# Reading a nanobody interface on a Methanobacterium methyltransferase domain

The starting design is a 122-residue nanobody that leans mainly on its CDR3 loop to hold its target, a methyltransferase small domain-containing protein from Methanobacterium. All structures and binding changes here come from computation, and none has been observed experimentally.

Target sequence: MINYQGILIKTHESVPQPSLDTYFLLENLNIKRTDEILEIGTGAGLITVYCAQRTRNVVATDISEKSLRCSLANIIANRTYNTQLKKGELFESVENEKFDLIIFNLSQLLATSTDLNPEKLLTGFTKNVRDYLKPEGRFQVLVPGILASEDTVSTIEQNNFMVDLIPHDKSPTGDYIIKVDLKGDS

Starting nanobody: QVQLQESGGGLVQPGGSLRLSCSASGSLSSFYDVGWYRQALGKQRELVANIGNDGSTEYIDSVKGRFTISRDNAKNMVYLQMNSLKPEDTAVYFCNAVKVNEGDTYTPSEYWGQGTQVTVSS

Co-folded model of the target and the binder:
């Protein structure tokens, strides 16, 4: 049982637990009451519930049925019914949907799966994410320090984004948030 | 199409007991959570007690030790046993159930009964 600011999360041994990176993402969210949010990788549902309590609605995805069921139980226990859970990788289950904020803890996904290519996943995410953002939408992705390269930033900037890097000073692996806003025509 | 119907409300003296019942028109075993909320005059509806599909229970502090929630899935019934009733327990009591529509998407949906009045008066 985890308690974060009154949010009670039941954990399951087969489901990734909230980590230091999870709390770092939460501390760096800049969400608005009217936001419609996509969370890629709901896990146990802590970020999902946190956002659902504070925004218009949340769509959360995961490739793991066990994570979806765990998150669902926590969504119901915290009475956050403005939430939909969908099975899928990246954007597979949200085709034709658009969001104000997209959240992706890539570091946690890589820590729980040995078959994933981290650079390919990040590249696929950044090349496609614009199709799922509303005008003036933004995203925040938490990446491991091994992806902290000029090539990573350049790839994101080539997709017409403004990029801020937020290092997780307490991360033993040098993780950081890539925080990105769409370049507007203002 | 889920319908919930409460019964068992009424007038009782302080220290008395009541047992509320809630019948469901669908199979109760398909619900994740079922519970009781109450709304006193001029106040917002508040959780009283909840019971999950795993049997876990939750109570607000003001009713712990006095109220007991239970579910009988075979009879499609949820019960709230209310003992040692106090005037501050006076409210309309509502049955609540949460169902998850399953398919490609998990979407929780709430269902509510019409309410039953409980009045605790000396």
């Amino acid at each position: 049982m985890i308690n974060y600011q009154g949010i009670l999360i039941k954990t399951h041994e087969s489901v990734p637990q909230p980590s230091l990176d999870t709390y770092f993402l939460l501390e760096n969210l800049n969400i608005k009451r009217t936001d419609e949010i996509l969370e890629i990788g709901t896990g146990a549902g802590l970020i999902t519930v946190y956002c659902a309590q504070r925004t218009r609605n949340v769509v959360a995805t995961d490739i793991s049925e066990k994570s979806l069921r765990c998150s669902l139980a926590n969504i119901i226990a915290n009475r956050t019914y403005n939430t939909q859970l969908k099975k899928g990788e990246l954007f597979e289950s949200v085709e034709n949907e658009k969001f104000d904020l997209i959240i992706f803890n890539l570091s946690q996904l890589l820590a729980t799966s040995t078959d994933l290519n981290p650079e390919k996943l990040l590249t696929g995410f950044t090349k496609n994410v614009r199709d799922y953002l509303k005008p003036e939408g933004r995203f925040q992705v938490l990446v491991p320090g091994i992806l902290a390269s000029e090539d990573t930033v350049s790839t994101i900037e080539q997709n017409n984004f403004m990029v801020d890097l937020i290092p997780h000073d307490k991360s033993p692996t040098g993780d950081y948030i890539i925080k990105v806003d769409l370049k507007g025509d203002s | 199409q889920v319908q919930l119907q409460e019964s068992g409300g009424g007038l009782v003296q302080p220290g008395g007991s009541l047992r509320l019942s809630c019948s469901a028109s669908g199979s109760l075993s398909s619900f994740y959570d079922v519970g009781w909320y109450r709304q006193a005059l001029g106040k917002q509806r508040e959780l009283v007690a909840n019971i999950g599909n795993d049997g876990s229970t939750e109570y607000i502090d003001s009713v712990k030790g006095r109220f007991t929630i239970s579910r009988d899935n075979a009879k499609n019934m949820v019960y709230l046993q209310m003992n040692s009733l106090k005037p501050e327990d006076t409210a309309v009591y509502f049955c609540n159930a949460v169902k998850v529509n399953e398919g490609d998407t998990y979407t929780p949906s709430e269902y509510w009964g019409q309410g039953t009045q409980v009045t605790v008066s000396s």

Numbering runs sequentially along each chain and follows no antibody scheme. The site spans the target's helical residues Leu72 and Ile76, a loop bearing Arg79 and Tyr81, and a strand containing Leu85 and Lys86. The binder's CDR3 lies across all three, while CDR1 rests on the helix and the binder's Tyr37 and Glu58 reach target Arg79.

Each variant is built from, and compared with, the parent sequence, meaning the best design up to that point.

## Around the helix and the adjoining loop

The first variant combines p.Tyr32Leu and p.Glu110Gly. In the parent sequence, Tyr32 of CDR1 lies against target Leu72 and Ile76, and Glu110 of CDR3 against target Tyr81. With these changes, affinity will probably fall sharply. No reliable binding pose emerges, so there are no new contacts to inspect. Losing an aromatic ring could uncover the helix, and glycine could loosen CDR3, but the two effects cannot be separated.

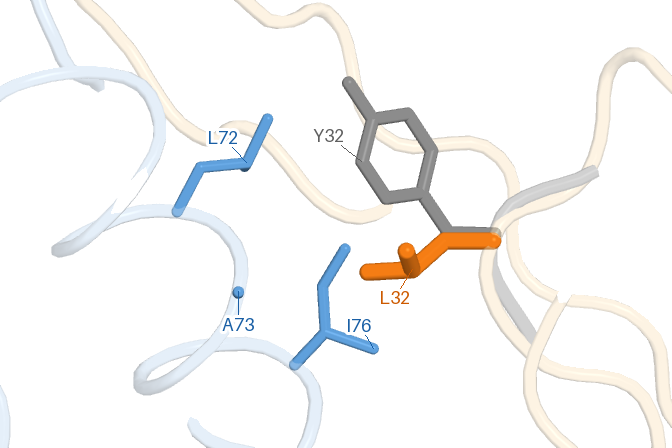
Position 32 in p.Tyr32Leu, overlaid on the parent's pose near target Leu72, Ala73 and Ile76, with the old side chain gray, the new one orange and target residues blue. In every panel, a dashed line is a polar contact in that particular model; the text goes by what most predictions agree on, which may be fewer bonds.

Next come p.Glu58Tyr and p.Val100Gln. Glu58 of CDR2 forms a salt bridge with target Arg79, and Val100 of CDR3 sits on target Leu72. Against the parent sequence, this variant is predicted to be a far poorer binder, and its placement on the target is uncertain. It removes a charge partner and puts a polar amide where a hydrophobic contact stood, either of which might be responsible.

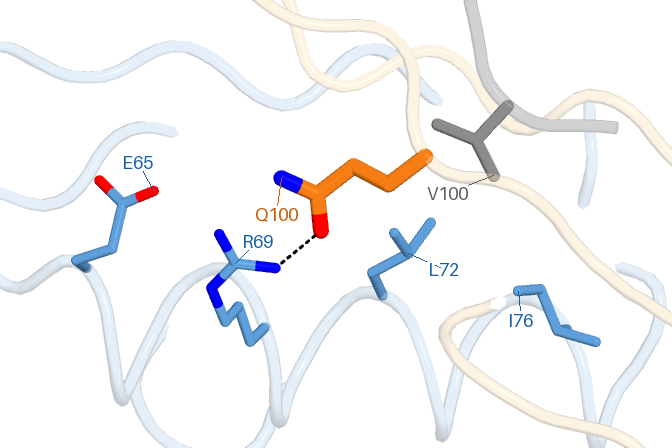
The p.Val100Gln change near target Glu65, Arg69, Leu72 and Ile76.

## CDR3 along the target strand

The change p.Thr105Asp alters a CDR3 residue that rests against target Lys86. With it applied, predicted binding is roughly maintained. Asp105 still lies against Lys86, and binder Pro108 picks up target Leu72. No salt bridge appears, a reminder that neighboring opposite charges need not pair. The parent sequence keeps threonine.

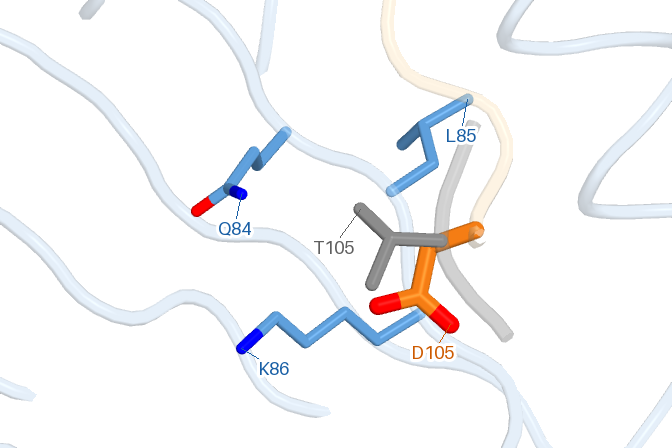
The p.Thr105Asp change beside target Gln84, Leu85 and Lys86.

One position along is p.Tyr106Ile. Tyr106 hydrogen-bonds to target Glu65 and contacts Glu65, Leu68, Leu72 and Leu85, while its backbone hydrogen-bonds to the backbone of Leu85. Here affinity will probably increase, and the variant becomes the parent sequence.

Ile106 gives up Glu65 and Leu68 but retains Leu72, Leu85 and the backbone bond. Binder Pro108 also gains contact with target Leu72 and Ile76. A compact hydrophobic side chain may fit between the leucines more snugly and let the loop settle closer. Isoleucine also favors the extended backbone shape suited to pairing with a strand.

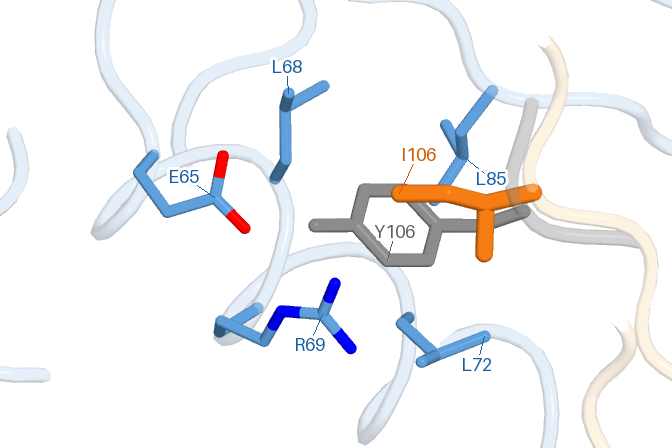
The p.Tyr106Ile change among target Glu65, Leu68, Arg69, Leu72 and Leu85.

In p.Asp104Glu, the original CDR3 aspartate only grazes target Leu85 and Lys86. The variant is predicted to bind about as well as the parent sequence and is not kept. Glu104 grazes the same residues, so the extra methylene apparently finds nothing useful to reach.

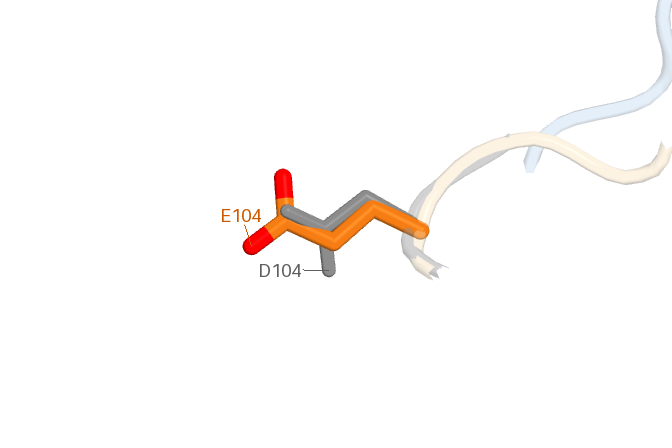
The p.Asp104Glu change, with no target residue near enough to draw.

With p.Ile106Arg, a long, charged side chain replaces the isoleucine that touches target Leu72 and Leu85. Binding is predicted to be reduced, and Ile106 stays.

Arg106 keeps the backbone bond, forms a salt bridge with target Glu65 and touches Leu68, but no longer packs against Leu72 or Leu85. Elsewhere, binder Glu102 loses a salt bridge with target Arg69, and Pro108 leaves Leu72 and Ile76. The new ion pair seems poor compensation. Both tyrosine and arginine reach Glu65 and both rank below isoleucine, which suggests that close hydrophobic fit matters more here.

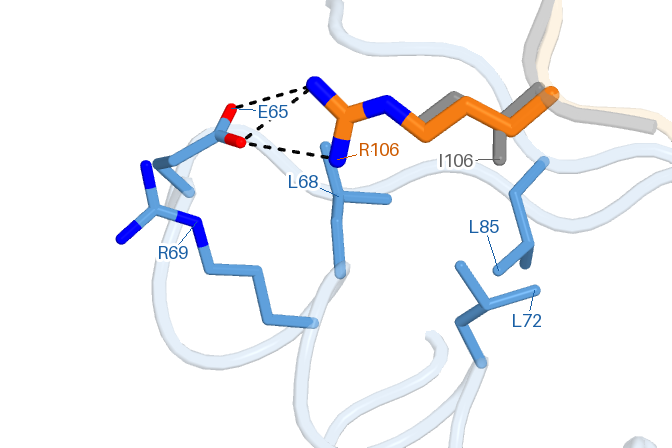
The p.Ile106Arg change among target Glu65, Leu68, Arg69, Leu72 and Leu85.

## The Ile76 and Tyr81 patch and its surroundings

The change p.Val98Phe enlarges a CDR3 residue that sits against target Ile76 and Tyr81. Affinity will probably drop steeply, and the modelled complex has no dependable pose. Both side chains are hydrophobic, so shape is the likely problem: a phenyl ring may not fit the space that valine occupies.

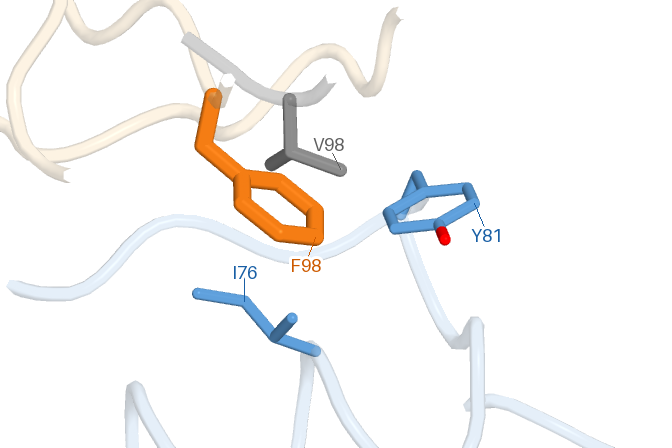
The p.Val98Phe change beside target Ile76 and Tyr81.

The next variant carries three CDR3 changes: p.Asn101Arg, p.Pro108Ala and p.Glu110Ser. Asn101 has no lasting target contact, and Pro108 touches Leu72, Ile76 and Tyr81. Glu110 lies against Tyr81 and, in this parent sequence, forms a salt bridge with Arg79. Together the changes are predicted to make a better binder, and all three are carried forward.

Arg101 makes no lasting contact either. Ala108 retains Ile76 and Tyr81, Ser110 retains Tyr81 without the salt bridge, and binder Thr107 gains target Gln84. Smaller side chains may let the loop lie closer to the strand, though no single change can be credited.

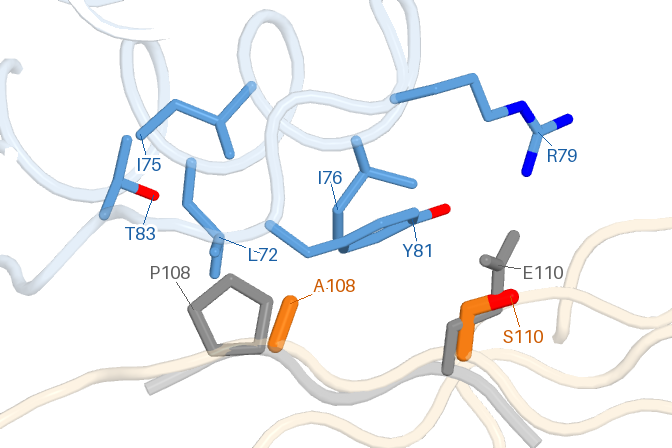
The p.Pro108Ala and p.Glu110Ser changes near target Leu72, Ile76, Arg79 and Tyr81.

Over in CDR1, p.Ser29Ala affects a residue with no persistent target contact. With it applied, predicted binding is essentially unchanged. Ala29 also stays clear of the target, which probably explains why the hydroxyl is not missed. The parent sequence retains serine.

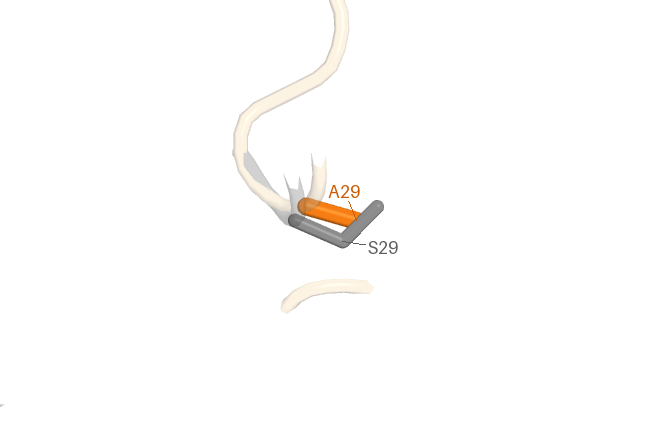
The p.Ser29Ala change, with no target residue within drawing range.

The same substitution in CDR3, p.Ser110Ala, alters a residue resting on target Tyr81. Affinity will probably stay about where it is, so Ser110 remains. Alanine preserves the Tyr81 contact, although binder Tyr37 loses its hydrogen bond to target Arg79. Either small side chain appears adequate at this position.

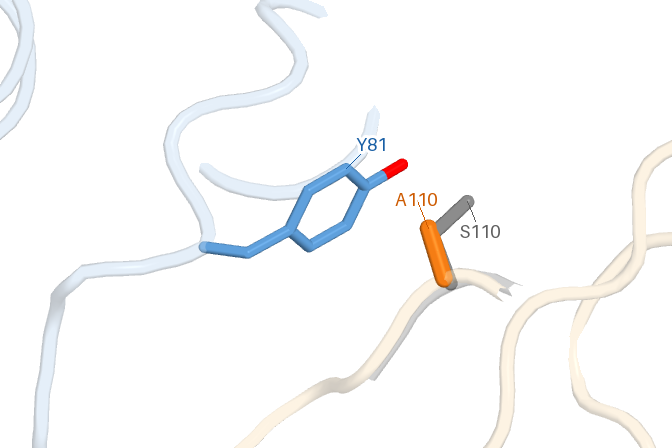
The p.Ser110Ala change beside target Tyr81.

## CDR3 across strand and helix

Now p.Thr105Glu is paired with p.Ser109Asn. Thr105 lies against target Gln84 and Lys86, while Ser109 just brushes Tyr81. The pair is predicted to leave the nanobody a poorer binder and is set aside.

Glu105 keeps threonine's contacts and adds a salt bridge with Lys86, and Asn109 still brushes Tyr81. However, binder Ile106 loses its packing against target Leu85. An ion pair at the rim may be worth less than that hydrophobic contact, but which change disturbs it is unknown.

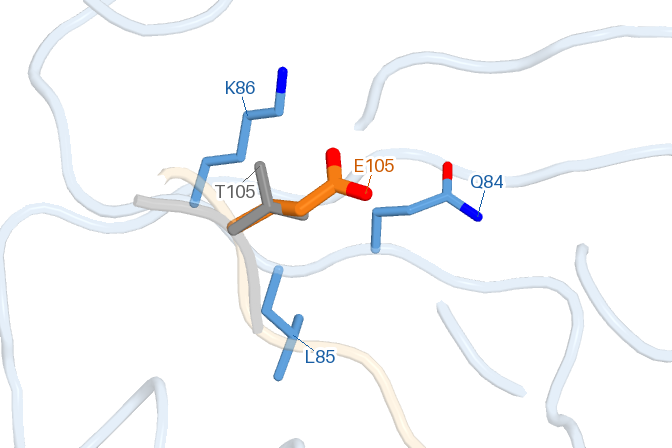
The p.Thr105Glu change beside target Gln84, Leu85 and Lys86.

Another pair is p.Val98Ile with p.Ile106Pro. Val98 contacts target Ile76 and Tyr81, and Ile106 contacts Leu72 and Leu85 while bonding to the latter's backbone. With both applied, predicted binding is greatly reduced, and no convincing pose is found. Proline lacks an amide hydrogen and restricts the backbone, so it could disrupt pairing with the strand. The larger residue at 98 could also cause crowding.

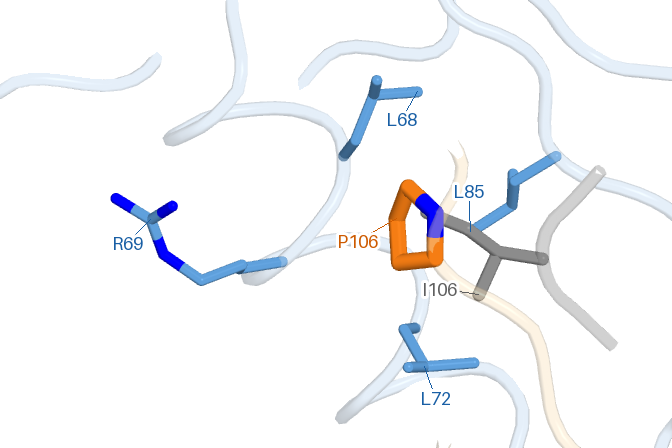
The p.Ile106Pro change among target Leu68, Arg69, Leu72 and Leu85.

The following variant combines p.Val98Leu, p.Glu102Lys and p.Thr107Tyr. Val98 sits on target Ile76 and Tyr81, Glu102 forms a salt bridge with Arg69, and Thr107 touches Gln84. Affinity will probably decrease greatly, and the nanobody's position is unresolved. Lysine would put like charges together at Arg69, while the other changes add bulk. Every variant that enlarges Val98 fares very poorly, though only phenylalanine is tested alone.

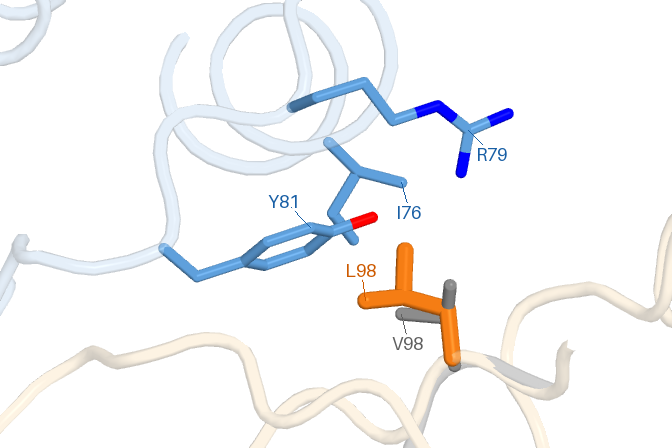
The p.Val98Leu change, overlaid on the parent's pose near target Ile76, Arg79 and Tyr81.

The single change p.Val100Asp replaces the valine resting on target Leu72. It is predicted to give a much poorer binder, again without a trustworthy pose. Burying a carboxylate against leucine would strip away water and offer no polar partner in return. The earlier variant containing Gln100 is consistent with a need for a nonpolar residue here.

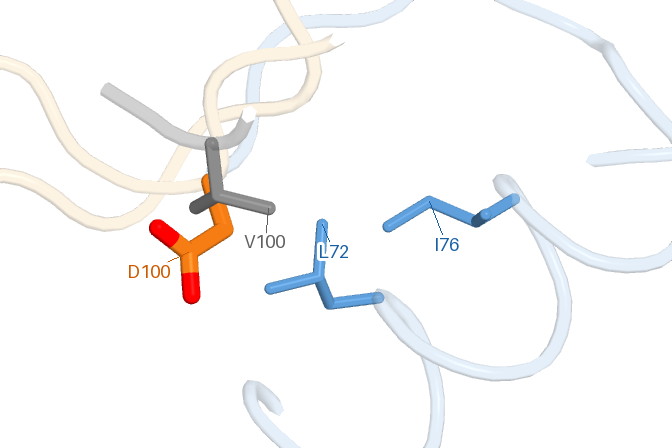
The p.Val100Asp change near target Leu72 and Ile76.

## CDR1 and the rim of the site

A further variant brings together p.Tyr32Trp, p.Asp104Asn and p.Thr105Pro. Tyr32 now rests on target Ile76, Asp104 skims Leu85 and Lys86, and Thr105 contacts Gln84 and Lys86. Binding is predicted to be reduced, and the parent sequence stands.

Trp32 spreads over Leu72, Ala73 and Ile76, Asn104 skims Lys86 and Lys87, and Pro105 keeps threonine's partners. These contacts do not explain the decline, although proline might strain the backbone next to Ile106.

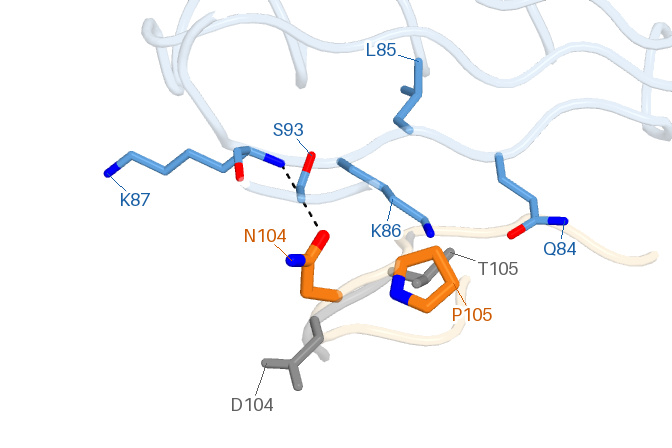
The p.Thr105Pro and p.Asp104Asn changes near target Gln84, Leu85, Lys86 and Lys87.

In CDR1, p.Phe31Leu is combined with p.Asp33Leu. Phe31 has no regular target contact, and Asp33 by now only grazes target Ile76. With these changes, affinity will probably increase, and both are kept.

Leu31 remains out of contact and Leu33 still only grazes Ile76, so the contacts offer no clear explanation. Removing a charge beside a hydrophobic patch could help, as could a change in loop shape, but neither substitution is tested alone.

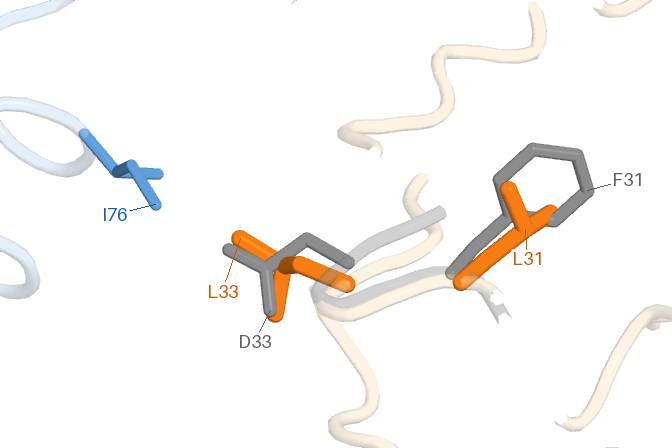
The p.Asp33Leu and p.Phe31Leu changes, shown with target Ile76.

## The assembled interface

That last variant is the best overall, with a confidently modelled interface and far better predicted binding than the starting design. It carries p.Phe31Leu, p.Asp33Leu, p.Asn101Arg, p.Tyr106Ile, p.Pro108Ala and p.Glu110Ser.

Final nanobody: QVQLQESGGGLVQPGGSLRLSCSASGSLSSLYLVGWYRQALGKQRELVANIGNDGSTEYIDSVKGRFTISRDNAKNMVYLQMNSLKPEDTAVYFCNAVKVREGDTITASSYWGQGTQVTVSS

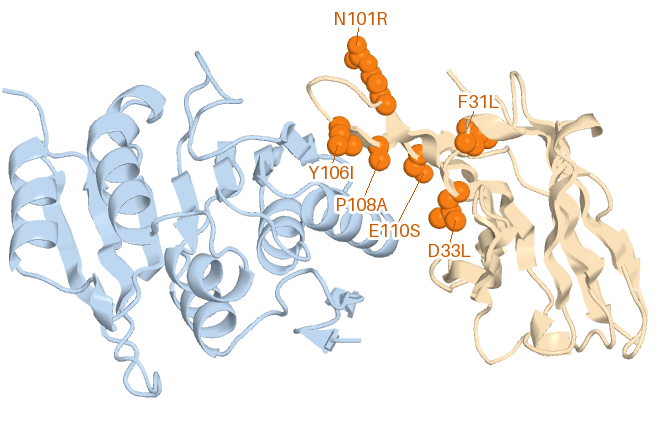
The whole final complex, with the target pale blue, the binder pale orange and side chains that differ from the start as orange spheres.

The predictions favor compact hydrophobic side chains on the target's Leu72, Ile76, Tyr81 and Leu85. In the binder, that means valine at 98 and 100, and isoleucine at 106 with its backbone bonded to Leu85. Small residues at 108 and 110 suit the Tyr81 region, and leucines at 31 and 33 are favored as a pair, though the evidence for these positions comes largely from combined changes.

Around this core, the favored design keeps Tyr32 on target Ile76, Glu102 paired with target Arg69, and Thr105 and Thr107 along the strand. Its framework residues Tyr37 and Trp112 meet target Arg79.

The predictions argue against extra bulk at 98, charge at 100 or 106 and, less certainly, proline at 105 or 106. Above all, they discourage adding a salt bridge at the expense of close packing on the target's leucines.